# A nanobody against a phytoplasma DUF2963 protein

A phenylalanine on a loop, within reach of both CDR1 and CDR2 of the starting nanobody, marked this site on the DUF2963 domain-containing protein of Candidatus Phytoplasma solani. Beside it lay strands bearing aromatic and charged side chains. Every structure here, and every gain, loss or lack of effect, was computed rather than measured.

Target: MIEKEIFYLNKEKNKIDYIKEYDKETQKLFKIFYYCFDGKTIMFINEYDEETQMLIKETNYYFMKEKIHYISKYEYNKKLCINVKIKDIFFLLDGKTINYIKEYDKEEQRLIRYIKYYTNGQIECIQEYLTPETTCFPNTEPQILIKETFYRDDGKTIHLIKEYDKGDRGKDTLIKIIDEKVCCQCLLKYS

Starting nanobody: QVQLVESGGGLVQAGGSLRLSCTASGRTSSILFMAWFRQAPGKEREFLATVYLPDDSTYYMDSVKGRFTISRDKGKNTVYLQMDSLKPEDTAVYYCTAVSGGYGRLLYWGQGTQVTVSS

Structure prediction before any mutation:
């Protein structure tokens, strides 16, 4: 059972500012709809875990289009006593087709994986980044790309892998290329 | 924390033009929208125009569409409101706002700048 509380921008109560939704039995907040300043178009939606009351999901819409732009997902980090973002899912302008996904380390809030999709919904590229726990200079190092995997548009055939050295200066240095479809003498098995 | 600094208000004759500016400082990377509101004496605060920062798309209320233009300078975190063909009815305090996402909605307001349009 859901109970709604509506907040308005104006005294005439015809322009919505936000709507809170509560579980009627527990009286716990679980969802807030935030509206654009026109008072009728949703800007974004926040969802909360009823037990912990912590933010778990944010759905953001393309401006004035009622189409999803991105979804952010959060988890509670007990060591830091805060919610931390773990995932962003970005959509194309249709609000339905995934464009790319970003995944983050729970402990340090750093990007660890980026997944790009073809418009047909198949994986185009996966980028992998160095995790903070393996760095010599935690919290001060830039985001370091260590691997890229490129797929053909069937989402299954790998056609290129690039591997990078971490570099002393925090720069990515390309050290290895593997192309599984190219049989040529310039293809390195890195030996 | 975001801080908004407005400028450009003043006295102008009917039919004239003014350009307001609003510069955001602080933790600006999370800002999704910047917008202009106004409040005339004895009236409720009125939304005028907004820009969605990720793609620069804009939206105008009908009351100002065609006369007012919102724009921005990406390099300076600054939003402008160009106000043309001003009327005495446009006399108000004009406010800049910013909306941040993540961890709930964070809404920031400038202190406002007075615009007075004389007959």
């Amino acid at each position: 059972m859901i109970e709604k509380e509506i907040f308005y921008l104006n005294k005439e109560k015809n322009k919505i500012d936000y709507i809170k939704e509560y579980d009627k039995e527990t009286q716990k907040l679980f969802k807030i709809f935030y509206y654009c300043f026109d008072g009728k178009t949703i800007m974004f939606i926040n969802e909360y875990d009823e037990e912990t009351q912590m933010l778990i999901k944010e759905t953001n819409y393309y401006f004035m289009k009622e189409k999803i732009h991105y979804i952010s997902k959060y988890e509670y980090n007990k060591k830091l006593c805060i919610n931390v973002k773990i995932k962003d899912i970005f959509f194309l302008l249709d609000g339905k087709t995934i464009n790319y996904i970003k995944e983050y380390d729970k402990e340090e809030q750093r990007l660890i994986r980026y997944i790009k999709y073809y418009t047909n919904g198949q994986i185009e590229c996966i980028q992998e980044y160095l995790t903070p726990e393996t760095t010599c200079f935690p919290n001060t190092e830039p985001q370091i790309l260590i691997k890229e995997t490129f797929y053909r548009d069937d989402g299954k055939t790998i056609h290129l892998i690039k591997e990078y050295d971490k570099g002393d200066r925090g720069k990515d240095t390309l050290i290895k290329i593997i192309d599984e479809k190219v049989c040529c003498q310039c293809l390195l098995k890195y030996s | 924390q975001v801080q908004l600094v407005e400028s450009g208000g003043g006295l102008v004759q009917a039919g004239g033009s003014l350009r307001l500016s609003c510069t955001a400082s602080g933790r600006t990377s999370s800002i999704l929208f910047m917008a202009w509101f106004r409040q005339a004496p004895g009236k409720e605060r009125e939304f005028l125009a907004t820009v969605y920062l990720p793609d620069d798309s804009t939206y105008y209320m009908d009351s100002v569409k065609g006369r007012f233009t919102i724009s921005r300078d990406k390099g300076k975190n600054t939003v402008y409101l160009q106000m043309d063909s001003l009327k005495p009815e446009d006399t108000a305090v004009y406010y800049c706002t910013a909306v941040s996402g993540g961890y709930g909605r964070l809404l920031y307001w400038g202190q406002g700048t007075q615009v007075t349009v004389s007959s």

Numbering runs sequentially along each chain, not by an antibody scheme, and residues are the nanobody's unless marked as the target's. Each trial was built on and compared with the template, the best design up to that point.

## CDR3 and the target's strands

Trial 1 made the CDR3 swap R105D, and predicted affinity decreased sharply. The arginine had formed a salt bridge with target D17 and lain against target Y34 and F44. The variant could not be placed reliably, probably because aspartate is too short to cover those rings and brings a like charge toward the target's acid.

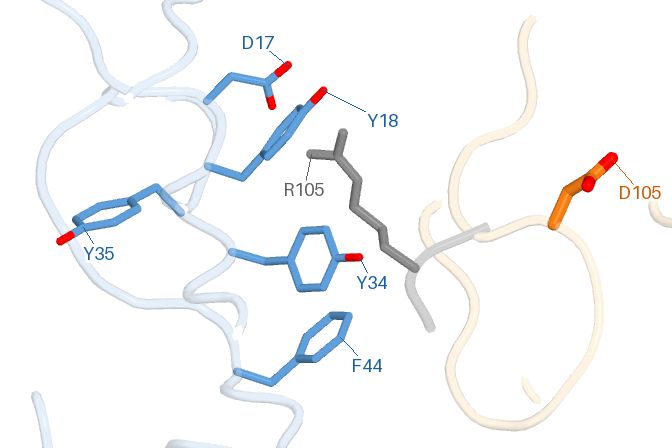
R105D overlaid on the earlier pose near target D17, Y34 and F44, with the old side chain gray, the new one orange and the target blue. These views use one predicted model apiece and draw its polar contacts as dashes; the discussion ignores those that don't recur across predictions.

Trial 2 combined Y52I in CDR2 with S100I, G102N and R105D in CDR3, giving a far poorer predicted binder. Y52 had hydrogen-bonded to target N60 and H69, the G102 backbone had bonded to target E58, and S100 had grazed target F44. No dependable pose emerged. R105D had done as much alone, so little could be learned about the other swaps.

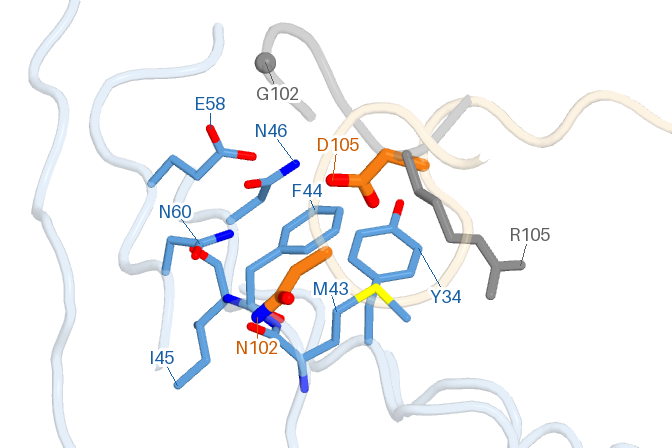
G102N and R105D overlaid on the earlier pose near target Y34, F44, N46 and E58.

In trial 3, G101N in CDR3 was predicted to be helpful. Glycine had only brushed target F44 and E58, whereas asparagine rested against both and hydrogen-bonded to target E58 and Y70. A small amide seemed well suited to this mix of rings and polar groups. The variant became the template.

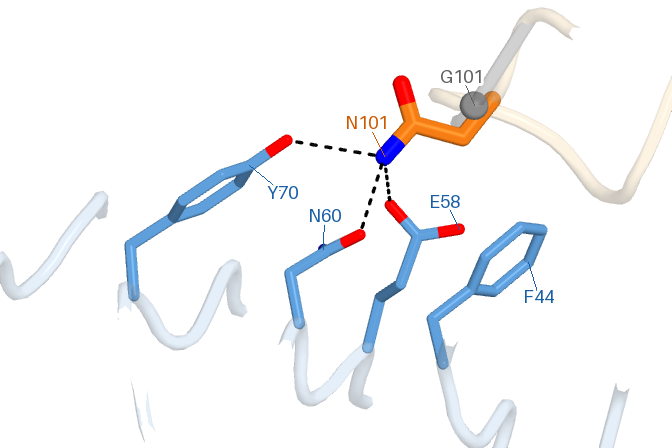
G101N with target F44, E58, N60 and Y70.

## CDR1 and CDR2 around target F63

Trial 4, Y52F in CDR2, was predicted to bind much worse. Phenylalanine still met target F63 but lost both the hydrogen bond and the close contact that tyrosine had made with target H69. L32 also left target F44, and Y103 reached target L55 and I82. The missing hydroxyl had apparently helped seat the nanobody.

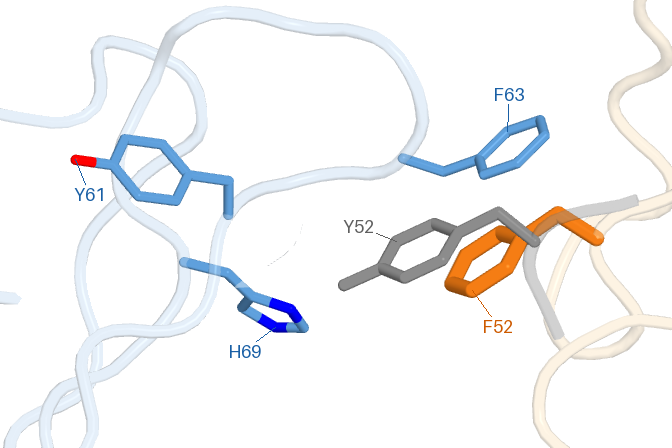
Y52F with target Y61, F63 and H69.

The CDR1 swap L32P, in trial 5, was predicted to destabilize the complex. Leucine had leaned on target F44, while proline made no lasting contact, and the bond from N101 to target E58 disappeared. Proline's shorter reach or its constrained backbone could have been responsible.

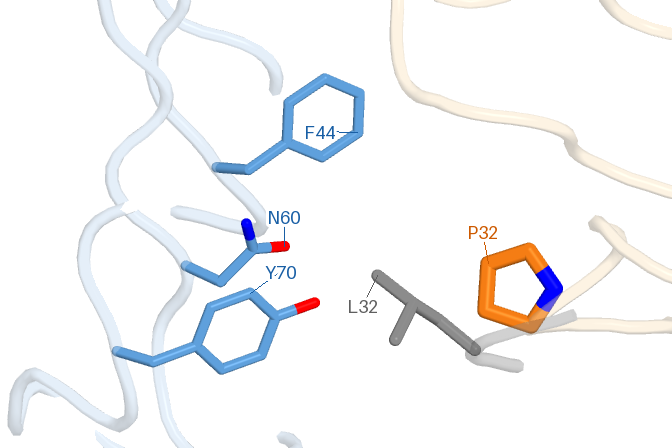
L32P with target F44, N60 and Y70.

Trial 6 tested S57G in CDR2, which was predicted to be harmless. Serine and glycine both only skimmed target F63, so there was evidently little to lose. The template kept its serine.

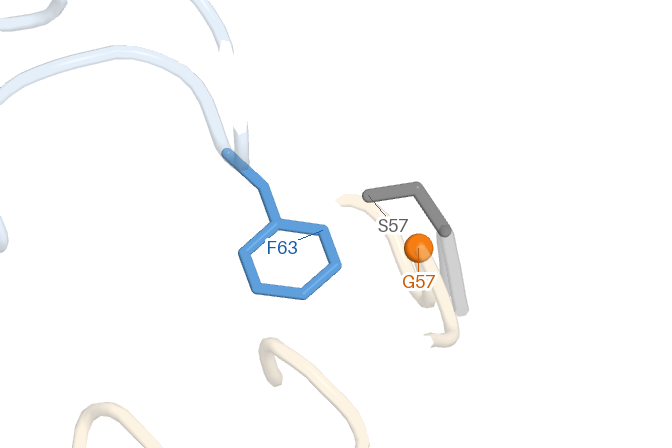
S57G beside target F63.

## CDR3 and the neighbouring loops

With R105L in CDR3, trial 7 produced a large decrease in predicted affinity. Leucine could in principle lie against target Y34 and F44 but could not pair with target D17, and no credible pose was found. Since leucine is uncharged, repulsion alone could not explain this position's sensitivity. Arginine's reach and positive charge both seemed to matter.

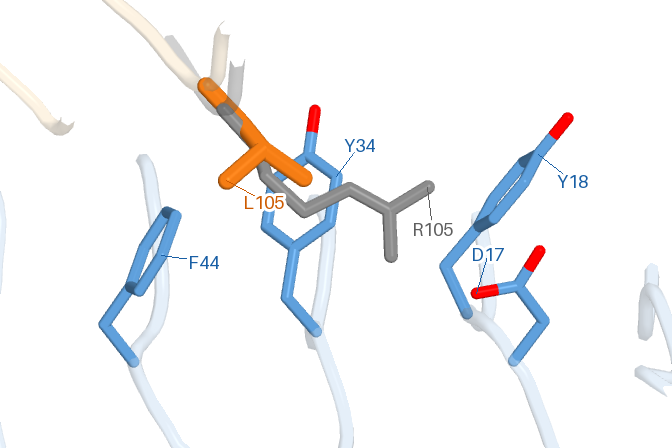
R105L with target D17, Y18, Y34 and F44.

Trial 8 brought together L32A in CDR1, T50Y and Y52N in CDR2, and R105E in CDR3, and was predicted to be very harmful. The original residues had engaged target F44, F63, H69 and D17, and the variant's placement was uncertain. Several positions already found sensitive changed at once, so no single swap could be blamed.

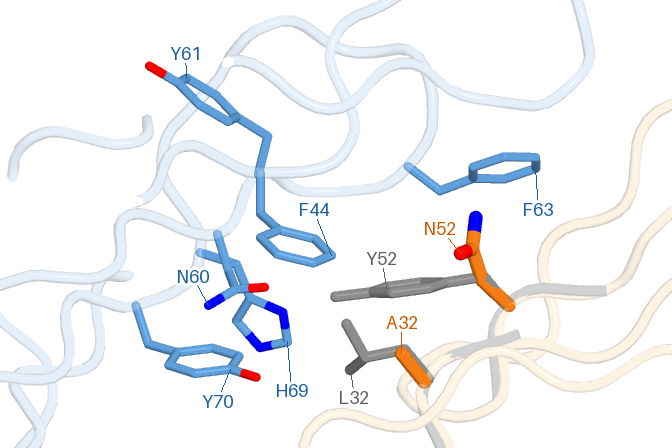
Y52N and L32A overlaid on the earlier pose near target F44, F63 and H69.

Trial 9 introduced G104E in CDR3 and gave a far better predicted binder. Glycine had been at the fringe of target N46 and L55, while glutamate lay against target I32. N101 gained a hydrogen bond to target N46, and the Y103 backbone bonded to target N46 and Y48. Replacing a flexible glycine may have settled the loop against the strands. This became the template.

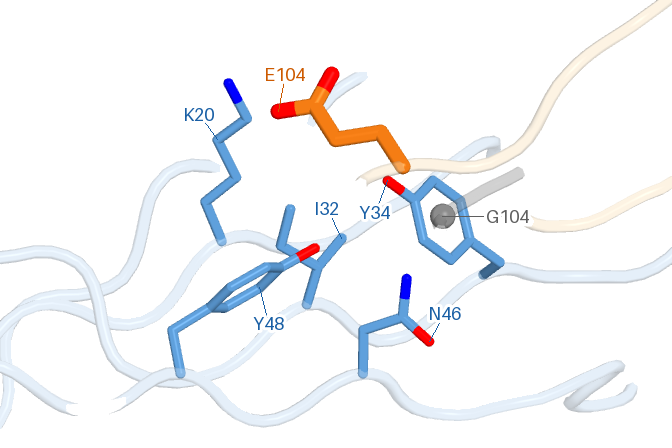
G104E with target K20, I32, N46 and Y48.

In trial 10, A35W in CDR1 with T97A, N101F and G102P in CDR3 was predicted to destabilize the complex severely. A35 had touched target F37, T97 had grazed it, and G102 had sat near target N46 and L55. No trustworthy pose remained. Phenylalanine could not supply N101's bonds to target N46 and E58, though crowding by tryptophan or a proline-distorted loop was also plausible.

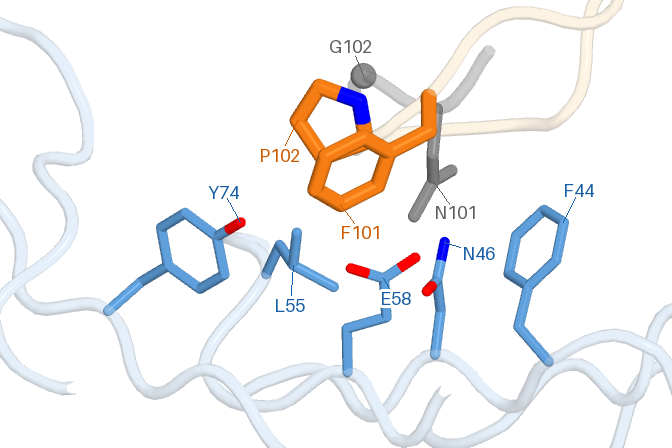
N101F and G102P with target F44, N46, L55 and E58.

## The CDR2 edge and the wider interface

Trial 11 joined F33L in CDR1, P54V and S57T in CDR2, and L106V in CDR3, and predicted affinity increased. L33 kept the old contact with target F63 but gave up target M43. Where proline and serine had made only glancing contacts, V54 nestled against target Y70 and F90, and T57 against target Y62 and H69. Position 106 had no stable contact before or after.

Nearby, Y52 traded its hydrogen bond with target H69 for one to the backbone of target Y61, and D55 bonded to the histidine instead. Framework F47 reached target F63, while A35 left target F37 and Y59 left target D38. Broader CDR2 coverage may explain the gain, but no swap was tested alone. All four entered the template.

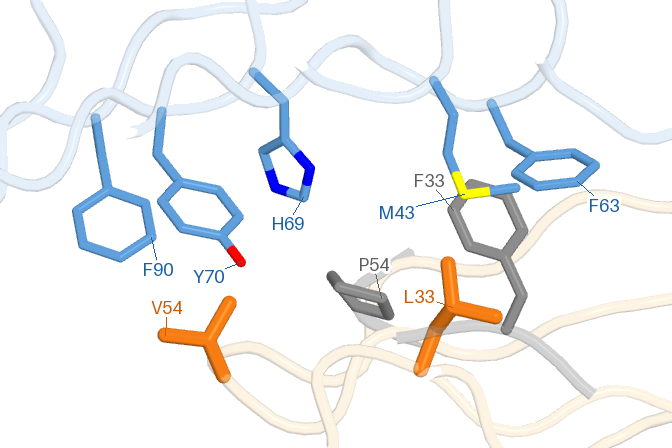
F33L and P54V with target M43, F63, Y70 and F90.

Trial 12, carrying T50I, D55I and Y59Q in CDR2 and R105W in CDR3, was predicted to bind far worse. The nanobody adopted a different pose. R105 had been bonded to target D17, Y34 and Y35, whereas tryptophan merely skirted target E58, N60 and Y70. I55 met target Y62 and L93 in place of the bond to target H69. I50 loosened from target F63, and Q59 bonded to that residue's backbone instead of resting against it and target M64. Losing the arginine was a likely contributor, though not isolated here.

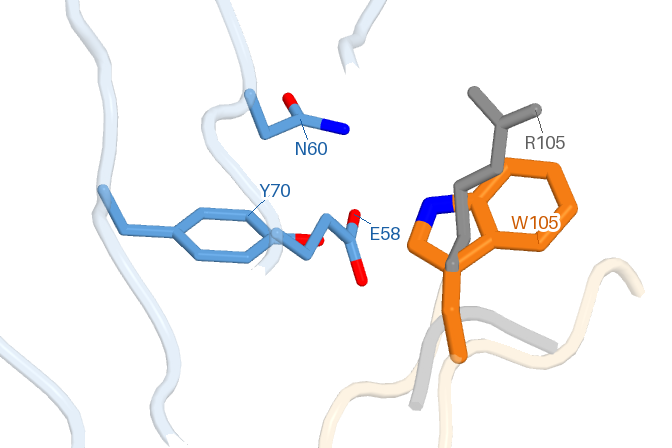
R105W near target E58, N60 and Y70, with the old binder overlaid on the new pose.

For trial 13, L33V in CDR1, V54I in CDR2, and N101K and E104Y in CDR3 together were predicted to be strongly harmful. The pose shifted. V33 stayed on target F63, but I54 lost target Y70 and F90. In this template E104 had also formed a salt bridge with target K20, which tyrosine could not make. K101 paired with target E58 but lost target F44 and N46, so an attractive new charge pair did not rescue the combination.

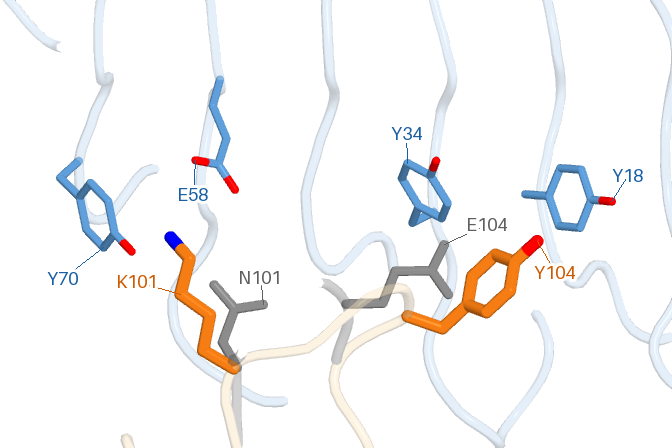
N101K and E104Y near target Y34, E58 and Y70, with the old binder overlaid on the new pose.

Trial 14 made L107V in CDR3 and left predicted affinity about unchanged. Leucine had by then only brushed target F37, and valine made no persistent contact, suggesting a peripheral position. The swap was not kept.

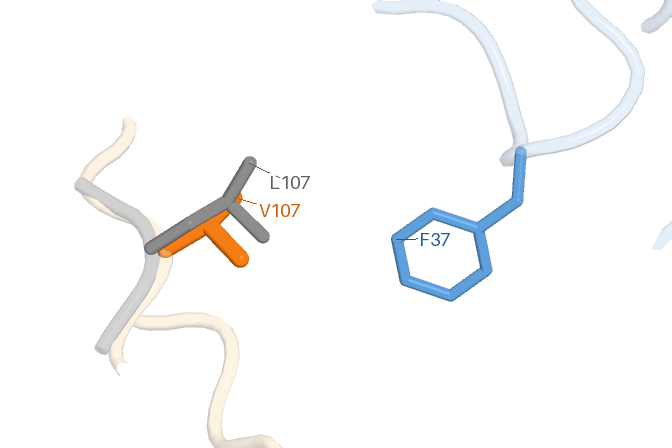
L107V beside target F37.

Trial 15 paired Y52R in CDR2 with V99G, N101E and Y103R in CDR3, yielding a much poorer predicted binder. Y52 had engaged target Y61, F63 and H69, Y103 had lain against target Y48, and V99 had contributed only light contacts. The variant could not be positioned with confidence. Losing both rings and putting an acid near target E58 were possible causes that could not be separated.

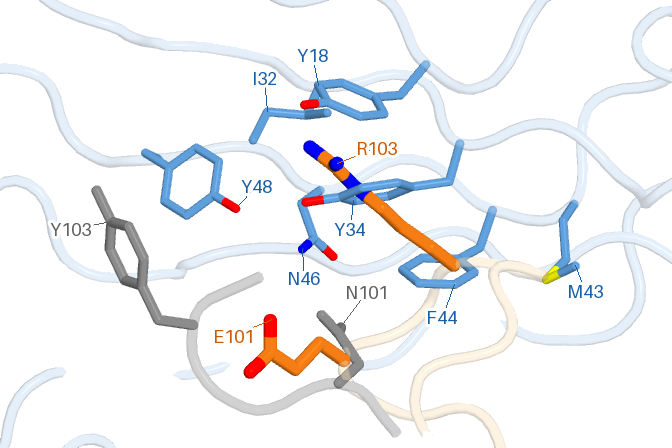
Y103R and N101E overlaid on the earlier pose near target F44, N46 and Y48.

## What the target wants

The best design came from trial 11 and carried F33L, P54V, S57T, G101N, G104E and L106V. It was predicted to bind far better than the start, with a confidently modelled interface.

Final nanobody: QVQLVESGGGLVQAGGSLRLSCTASGRTSSILLMAWFRQAPGKEREFLATVYLVDDTTYYMDSVKGRFTISRDKGKNTVYLQMDSLKPEDTAVYYCTAVSNGYERVLYWGQGTQVTVSS

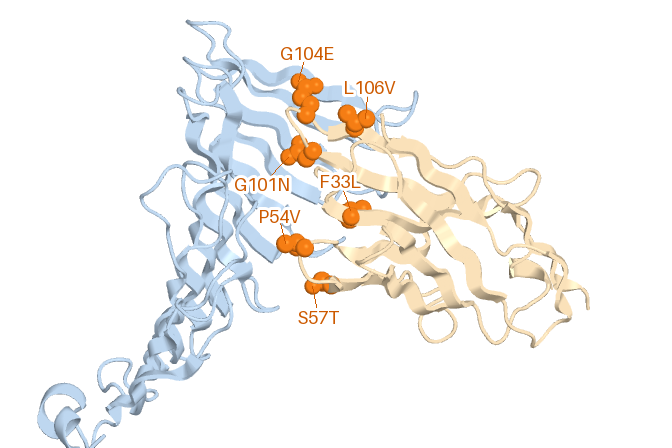
The final complex, with the target pale blue, the nanobody pale orange and side chains that differ from the start as orange spheres.

Along the target's strands, the predictions favor arginine at 105 to reach target D17 across target Y34 and F44, a small amide at 101 for target N46 and E58, and glutamate at 104 beside target I32 and K20. They also favor leucine at 32 against target F44.

Around target F63, they favor tyrosine at 52, hydroxyl included, surrounded by L33, F47, T50 and Y59, with framework F37 and F47 covering target F37. Small branched residues at 54 and 57 suited the target's neighbouring rings, although that evidence came from a combined trial. Glycine at 57 and valine at 107 made little difference where tested. The predictions argue most clearly against replacing R105, removing the Y52 hydroxyl or putting proline at 32.